Sequence changes in a nanobody against a DUF3052 domain-containing protein

The target was a DUF3052 domain-containing protein from Methanomassiliicoccales.

Target sequence: MARIGSKKSLVAKLGIKEGQRIRIINAPSKYDMALGRLPKNVVEAGNGDSELDFIQLFTSSEDELRKEFPKLMRTLKKDGIIWISYPRTSSKIDSDLTGVMVREVGTGHGMAEVKISSLDEDWAGIKFVNKKKELD

Starting nanobody (both chains numbered sequentially): EVQLVESGGGLVQAGGSLRLFCAASGFTVSSYAMAWLRQAPGKRREWVALILVRGITKYADSVKDRFTISRDNAKNTVSLQMNSLKPEDTAIYFCAREKIGYFDLWGQGTQVTVSS

All structures and outcomes here were computer predictions, not measurements.

Step 1. The model suggested that G101→E, in the nanobody's CDR3, left affinity far lower than before. Glycine's backbone had hydrogen-bonded to target R103, but the variant could not be placed reliably on the target. A long, charged side chain may not have fitted where there had been none. The starting design was kept.

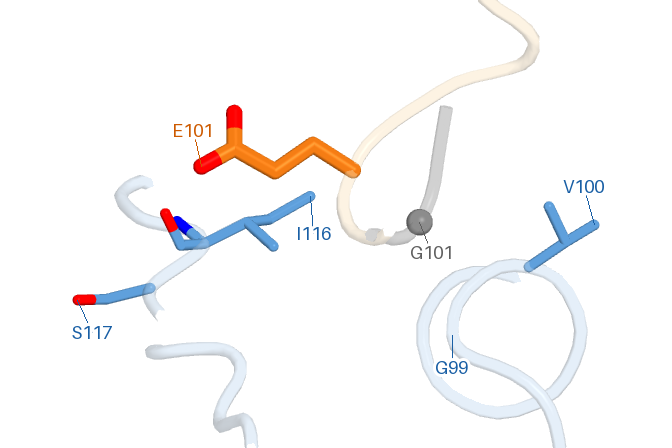
G101→E laid onto the earlier pose near target G99, V100 and I116, with the old side chain gray, the new one orange and target residues blue. Throughout, dashed lines are the polar contacts of just the one model drawn; the text goes by what most predictions agree on, which may be fewer bonds.

Step 2. The L50→F variant, altered in CDR2, was predicted to bind better. Leucine had packed against target M101, while phenylalanine also reached T98 and V100. The broader ring probably covered this largely nonpolar patch more fully, outweighing the loss of a hydrogen bond from nanobody E98 to target T98. This became the best design so far.

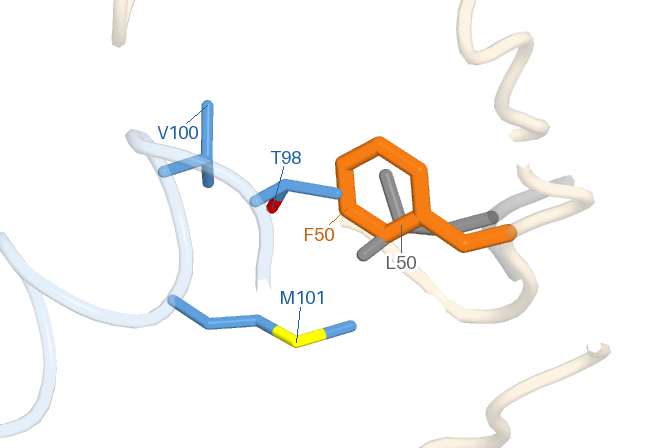
L50→F beside target T98, V100 and M101.

Step 3. Introducing F50→S and R54→K in CDR2 gave much looser predicted binding. The ring had covered target T98, V100 and M101, and the arginine had formed a salt bridge with target D94. No dependable pose remained. Lysine preserved the charge, so small, polar serine was the likelier cause, although neither replacement was tested alone. Both were dropped.

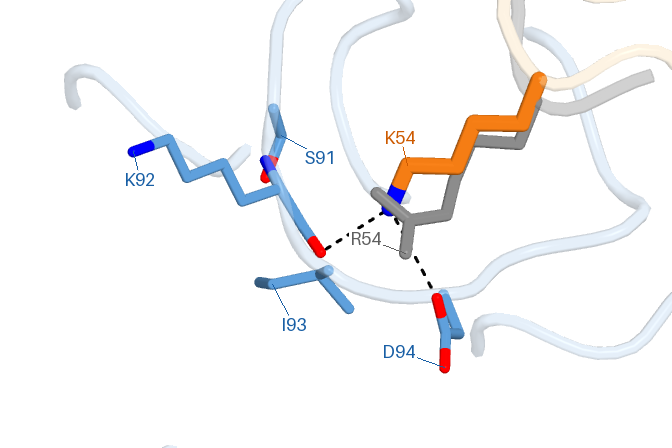
R54→K near target S91, K92, I93 and D94.

Step 4. With F50→Y and G101→L, the nanobody performed far worse in the model than the best design so far. Its position on the target became uncertain. Tyrosine added a hydroxyl to the ring by target V100 and M101, while leucine added bulk where the backbone had bonded to target R103. Crowding at nanobody position 101 would agree with step 1, but tyrosine's share was unknown. Neither was kept.

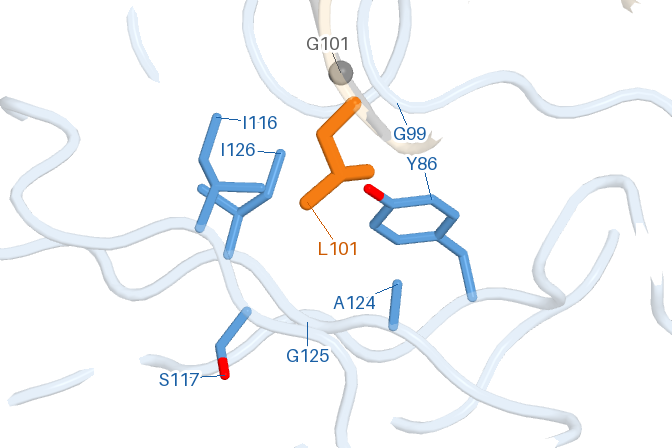
G101→L laid onto the earlier pose near target Y86, G99, I116 and I126.

Step 5. The model suggested that F103→L in CDR3 lowered affinity. Both side chains packed against target V100, and nanobody E98 even regained its hydrogen bond to target T98, so the contacts did not explain the decline. Perhaps the ring fitted more snugly or supported its own loop. Phenylalanine stayed.

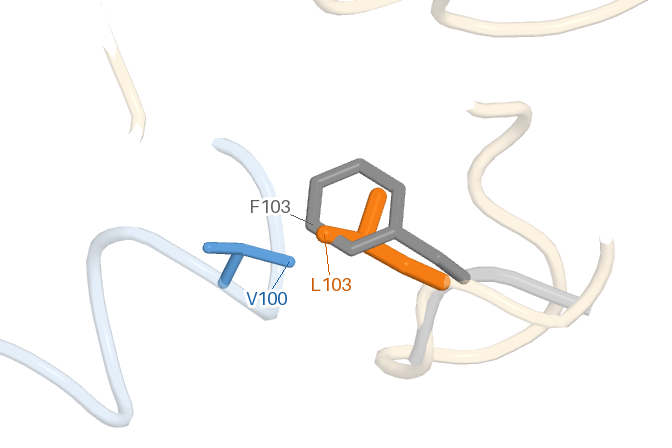
F103→L beside target V100.

Step 6. The variant combining F50→L with E98→L and I100→L in CDR3 was expected to bind far worse. No convincing complex emerged. It undid step 2 and removed a glutamate that had hydrogen-bonded to the backbone of target G99 and V100, which leucine's side chain could not do. Nanobody I100 had only grazed the target. The effects could not be separated, and the set was discarded.

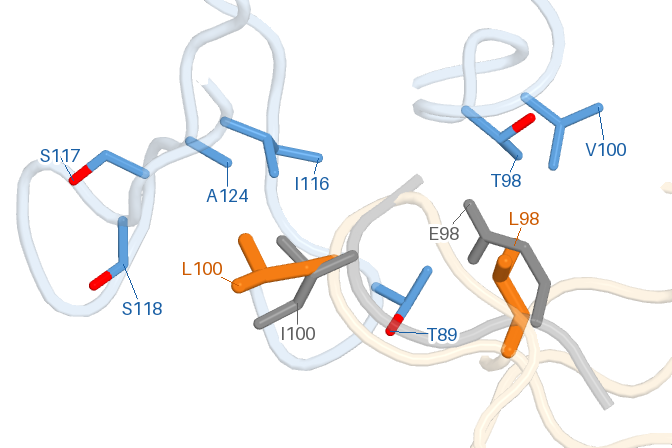
E98→L and I100→L near target T98, V100 and I116.

Step 7. Introducing A33→Q in CDR1 and R54→K in CDR2 brought tighter predicted binding. Alanine had scarcely reached target T89 and T98, whereas the longer glutamine rested against both. Lysine retained the salt bridge to target D94 and added hydrogen bonds to the backbone of S91, K92 and I93, as an amino group can with a loop's exposed carbonyls. Either replacement could have helped, and both were carried forward.

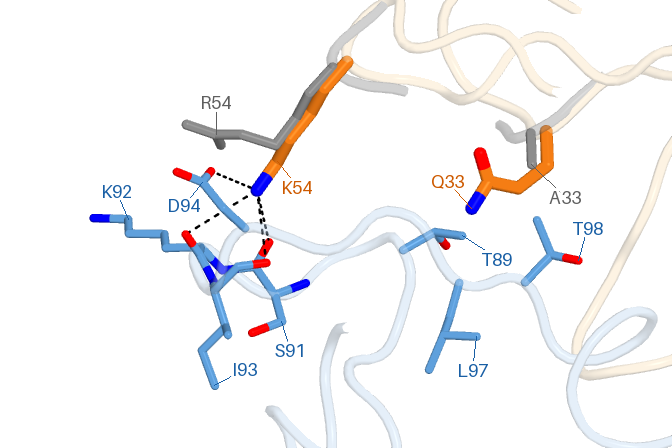
R54→K and A33→Q near target T89, S91, K92, I93, D94 and T98.

Step 8. With I56→V in CDR2 and I100→L and G101→A in CDR3, the nanobody performed far better in the model than the best design so far. Valine settled against target D96, which isoleucine had only brushed, while the light contact at nanobody position 100 shifted from target I116 to G99 and V100. Alanine kept the backbone bond to target R103 and added packing against G99 and I116. Nanobody E98 also recovered its bond to target T98. A methyl group plausibly filled a space too small for glutamate or leucine, though the gain belonged to the replacements as a group. All were kept.

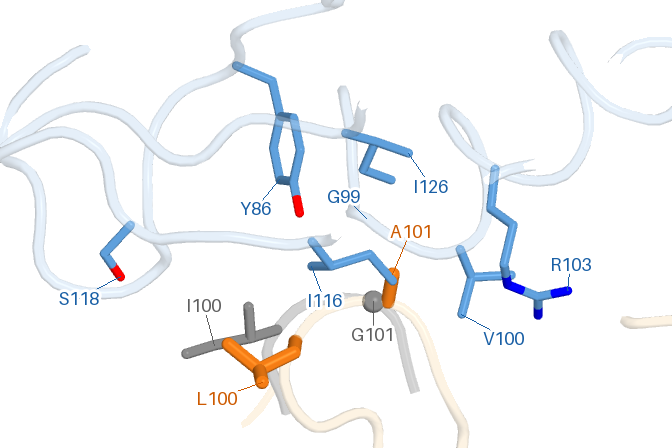
G101→A and I100→L near target G99, V100, R103 and I116.

Step 9. The model suggested that K54→Q left affinity about where it was. Glutamine lost the salt bridge to target D94 and the contacts with K92, yet still hydrogen-bonded to the backbone of S91 and I93. A neutral hydrogen-bond donor apparently served this loop about as well as a charged one. Lysine was retained.

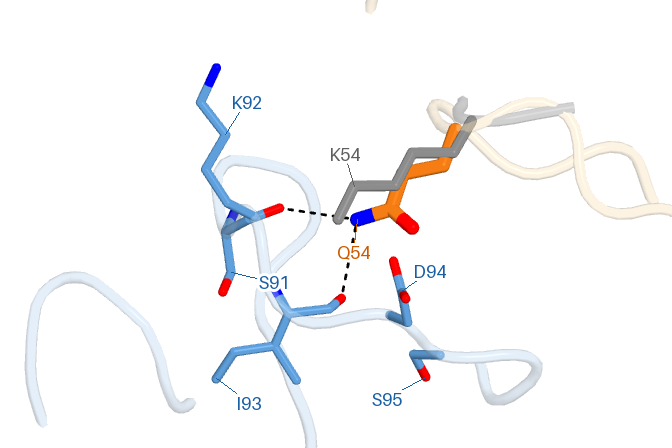
K54→Q beside target S91, K92, I93 and D94.

Step 10. The variant carrying L52→D in CDR2 and Y102→S in CDR3 was predicted to bind far worse. Leucine had lain against target D96 and T98, and tyrosine had packed against target R103 and I116 while hydrogen-bonding to E113. The model now found no trustworthy pose. Aspartate may have been repelled by target D96, and serine lacked the ring's reach. Neither was adopted.

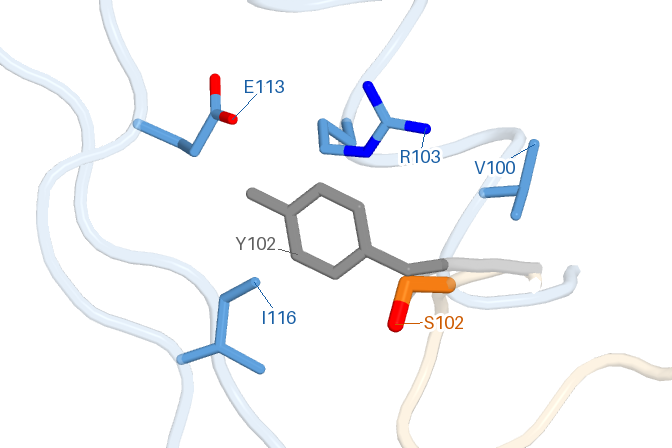
Y102→S laid onto the earlier pose near target R103, E113 and I116.

Step 11. Introducing L52→S alone led to much looser predicted binding. Leucine's packing against target D96 and T98 gave way to an unresolved interface. Since uncharged serine was enough to do this, repulsion was not needed to explain step 10. The position seemed to require nonpolar bulk, even opposite polar residues, and leucine stayed.

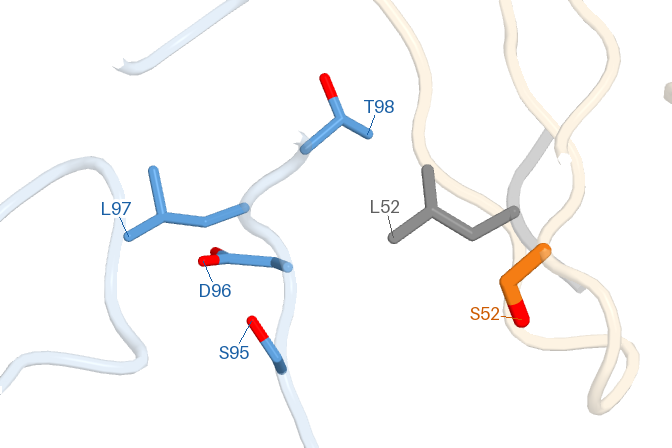
L52→S near target D96, L97 and T98.

Step 12. With S31→E in CDR1 and E98→D and F103→L in CDR3, the nanobody performed far worse in the model than the best design so far. It could not be positioned with confidence. The serine had made no lasting contact, but the glutamate had bonded to target T98 and the backbone of G99 and V100, which the shorter aspartate may not have reached. F103→L, opposite target V100, had already hurt in step 5. The whole set was dropped.

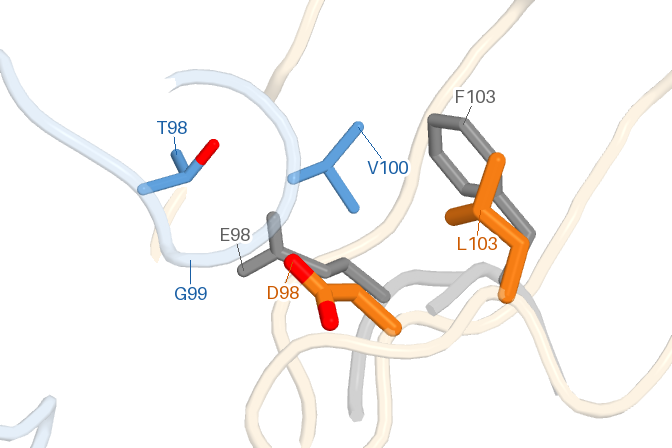
E98→D and F103→L near target T98, G99 and V100.

Step 13. The model suggested that reverting Q33→A and A101→G left affinity far lower. Alanine at position 33 hardly met target T98. Glycine kept the backbone bond to target R103 but lost the packing against G99 and I116, and nanobody E98 lost its bond to target T98. Both replacements removed packing, so both may have contributed. Q33 and A101 remained in the nanobody.

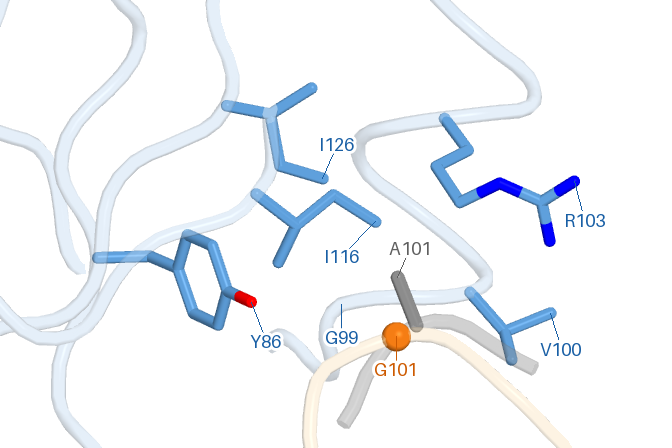
A101→G near target G99, V100, R103 and I116.

Step 14. The K58→R variant, altered in CDR2, was expected to bind about the same. Arginine preserved lysine's packing against target E62, D96 and M101 and its salt bridges to E62 and D96, and added a bridge to D63. Either long, positive side chain seemed to suit this acidic patch, and the extra pairing brought no clear benefit. Lysine stayed.

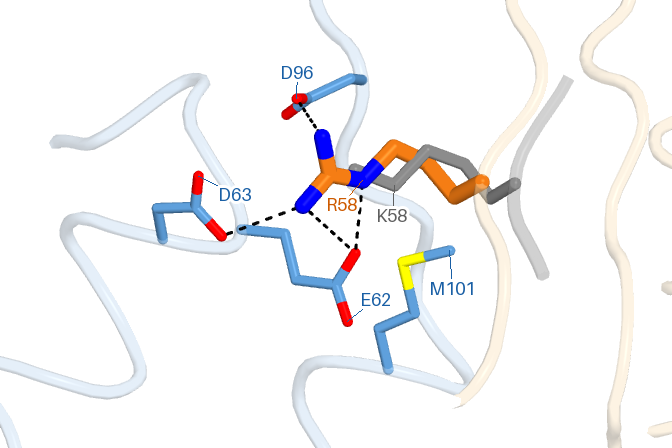
K58→R beside target E62, D63, D96 and M101.

Step 15. Introducing K54→R and A101→G gave looser predicted binding. Arginine kept the salt bridge to target D94 but lost the backbone bonds along S91 to I93. Glycine again gave up target G99 and I116, and the bond from nanobody E98 to target T98 disappeared. The shared decline with step 13 pointed toward the value of nanobody A101 without isolating it. Both reversions were discarded.

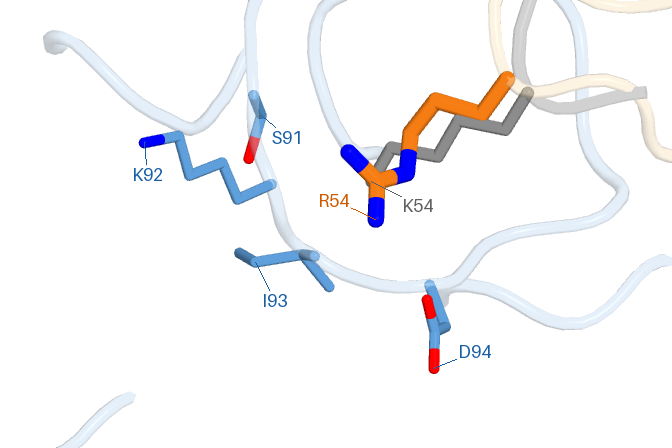
K54→R beside target S91, K92, I93 and D94.

Step 16. With K58→R and Y102→T, the nanobody performed worse in the model than the best design so far. Arginine repeated its contacts from step 14, where it had made little difference, which implicated threonine. Threonine hydrogen-bonded to target R103 but lost the ring's packing against R103 and I116 and its bond to E113. A small polar group seemed a poor substitute for tyrosine, and the pair was dropped.

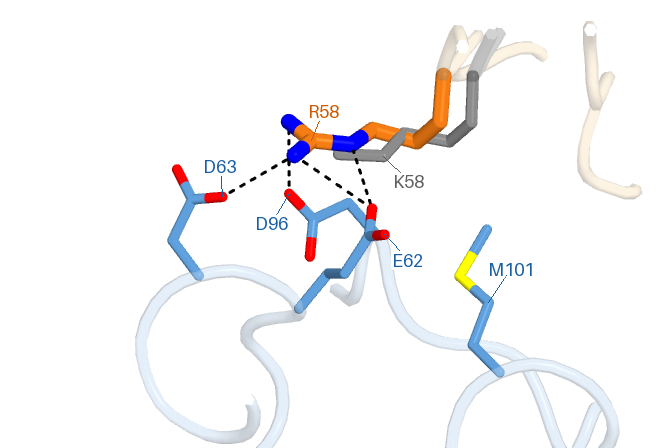
K58→R near target E62, D63, D96 and M101.

Step 17. The model suggested that S31→T and V56→T left affinity essentially unchanged. Neither residue at nanobody position 31 held a steady contact. At position 56, valine's packing against target D96 faded to a light touch on S95 and D96. Both sites appeared to tolerate modest changes, and the best design so far stood.

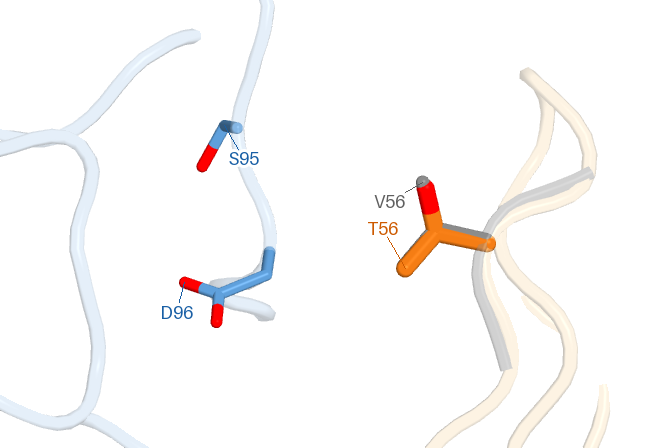
V56→T beside target S95 and D96.

Step 18. The variant with S31→D and F50→V was predicted to bind far worse. Position 31 still made no stable contact, while valine only skimmed target T98 and M101 and no longer reached V100. Losing the ring's coverage was the likelier cause, consistent with step 2, although the added charge could not be excluded. Neither replacement was kept.

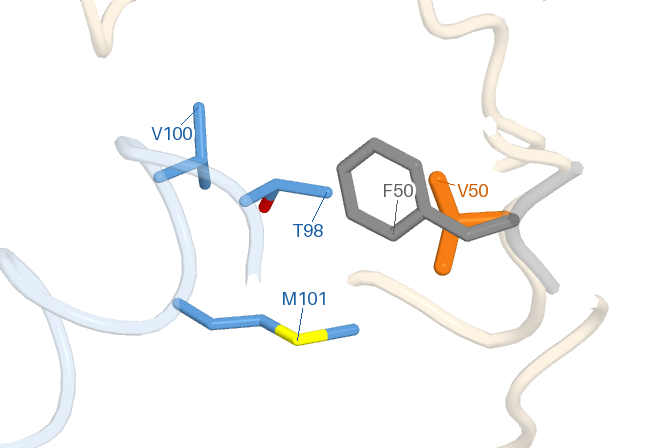
F50→V beside target T98, V100 and M101.

The best design overall came from step 8 and carried A33→Q, L50→F, R54→K, I56→V, I100→L and G101→A. It had a confidently modelled interface and was predicted to bind far better than the starting nanobody.

Final sequence: EVQLVESGGGLVQAGGSLRLFCAASGFTVSSYQMAWLRQAPGKRREWVAFILVKGVTKYADSVKDRFTISRDNAKNTVSLQMNSLKPEDTAIYFCAREKLAYFDLWGQGTQVTVSS

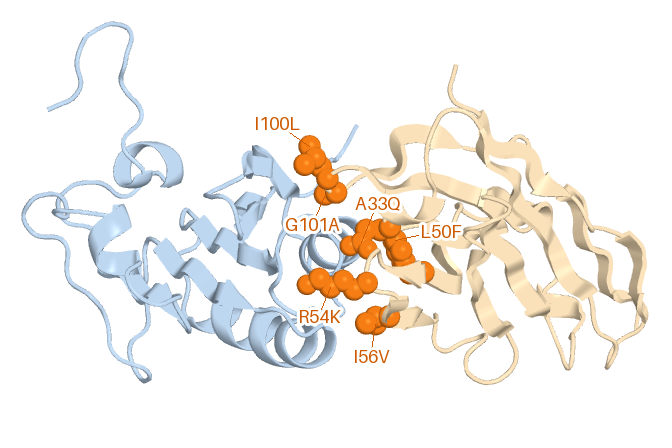
The final complex, with the target pale blue, the nanobody pale orange and side chains that differ from the start as orange spheres.

The predictions favored nonpolar cover where the target's loop entered a helix, from D96 to M101. The nanobody supplied it with phenylalanine at positions 50 and 103 and leucine at 52, and smaller residues fared worse at each. Nearby, nanobody Q33 rested on target T98, E98 hydrogen-bonded to the start of the helix, and framework W47 met target M101 and E104. Against target I116, the preferred designs had a small alanine at position 101 and a tyrosine at 102, which also reached target R103 and E113.

The polar contacts allowed more choice. The predictions favored a hydrogen-bond donor, lysine or glutamine, at nanobody position 54 for the target's S91 to I93 backbone, and either lysine or arginine at 58 for target E62 and D96. They weighed against small polar residues at nanobody positions 52 and 102, long side chains at 101 and, less certainly, replacing E98. Adding a salt bridge or hydrogen bond did not by itself ensure better predicted binding.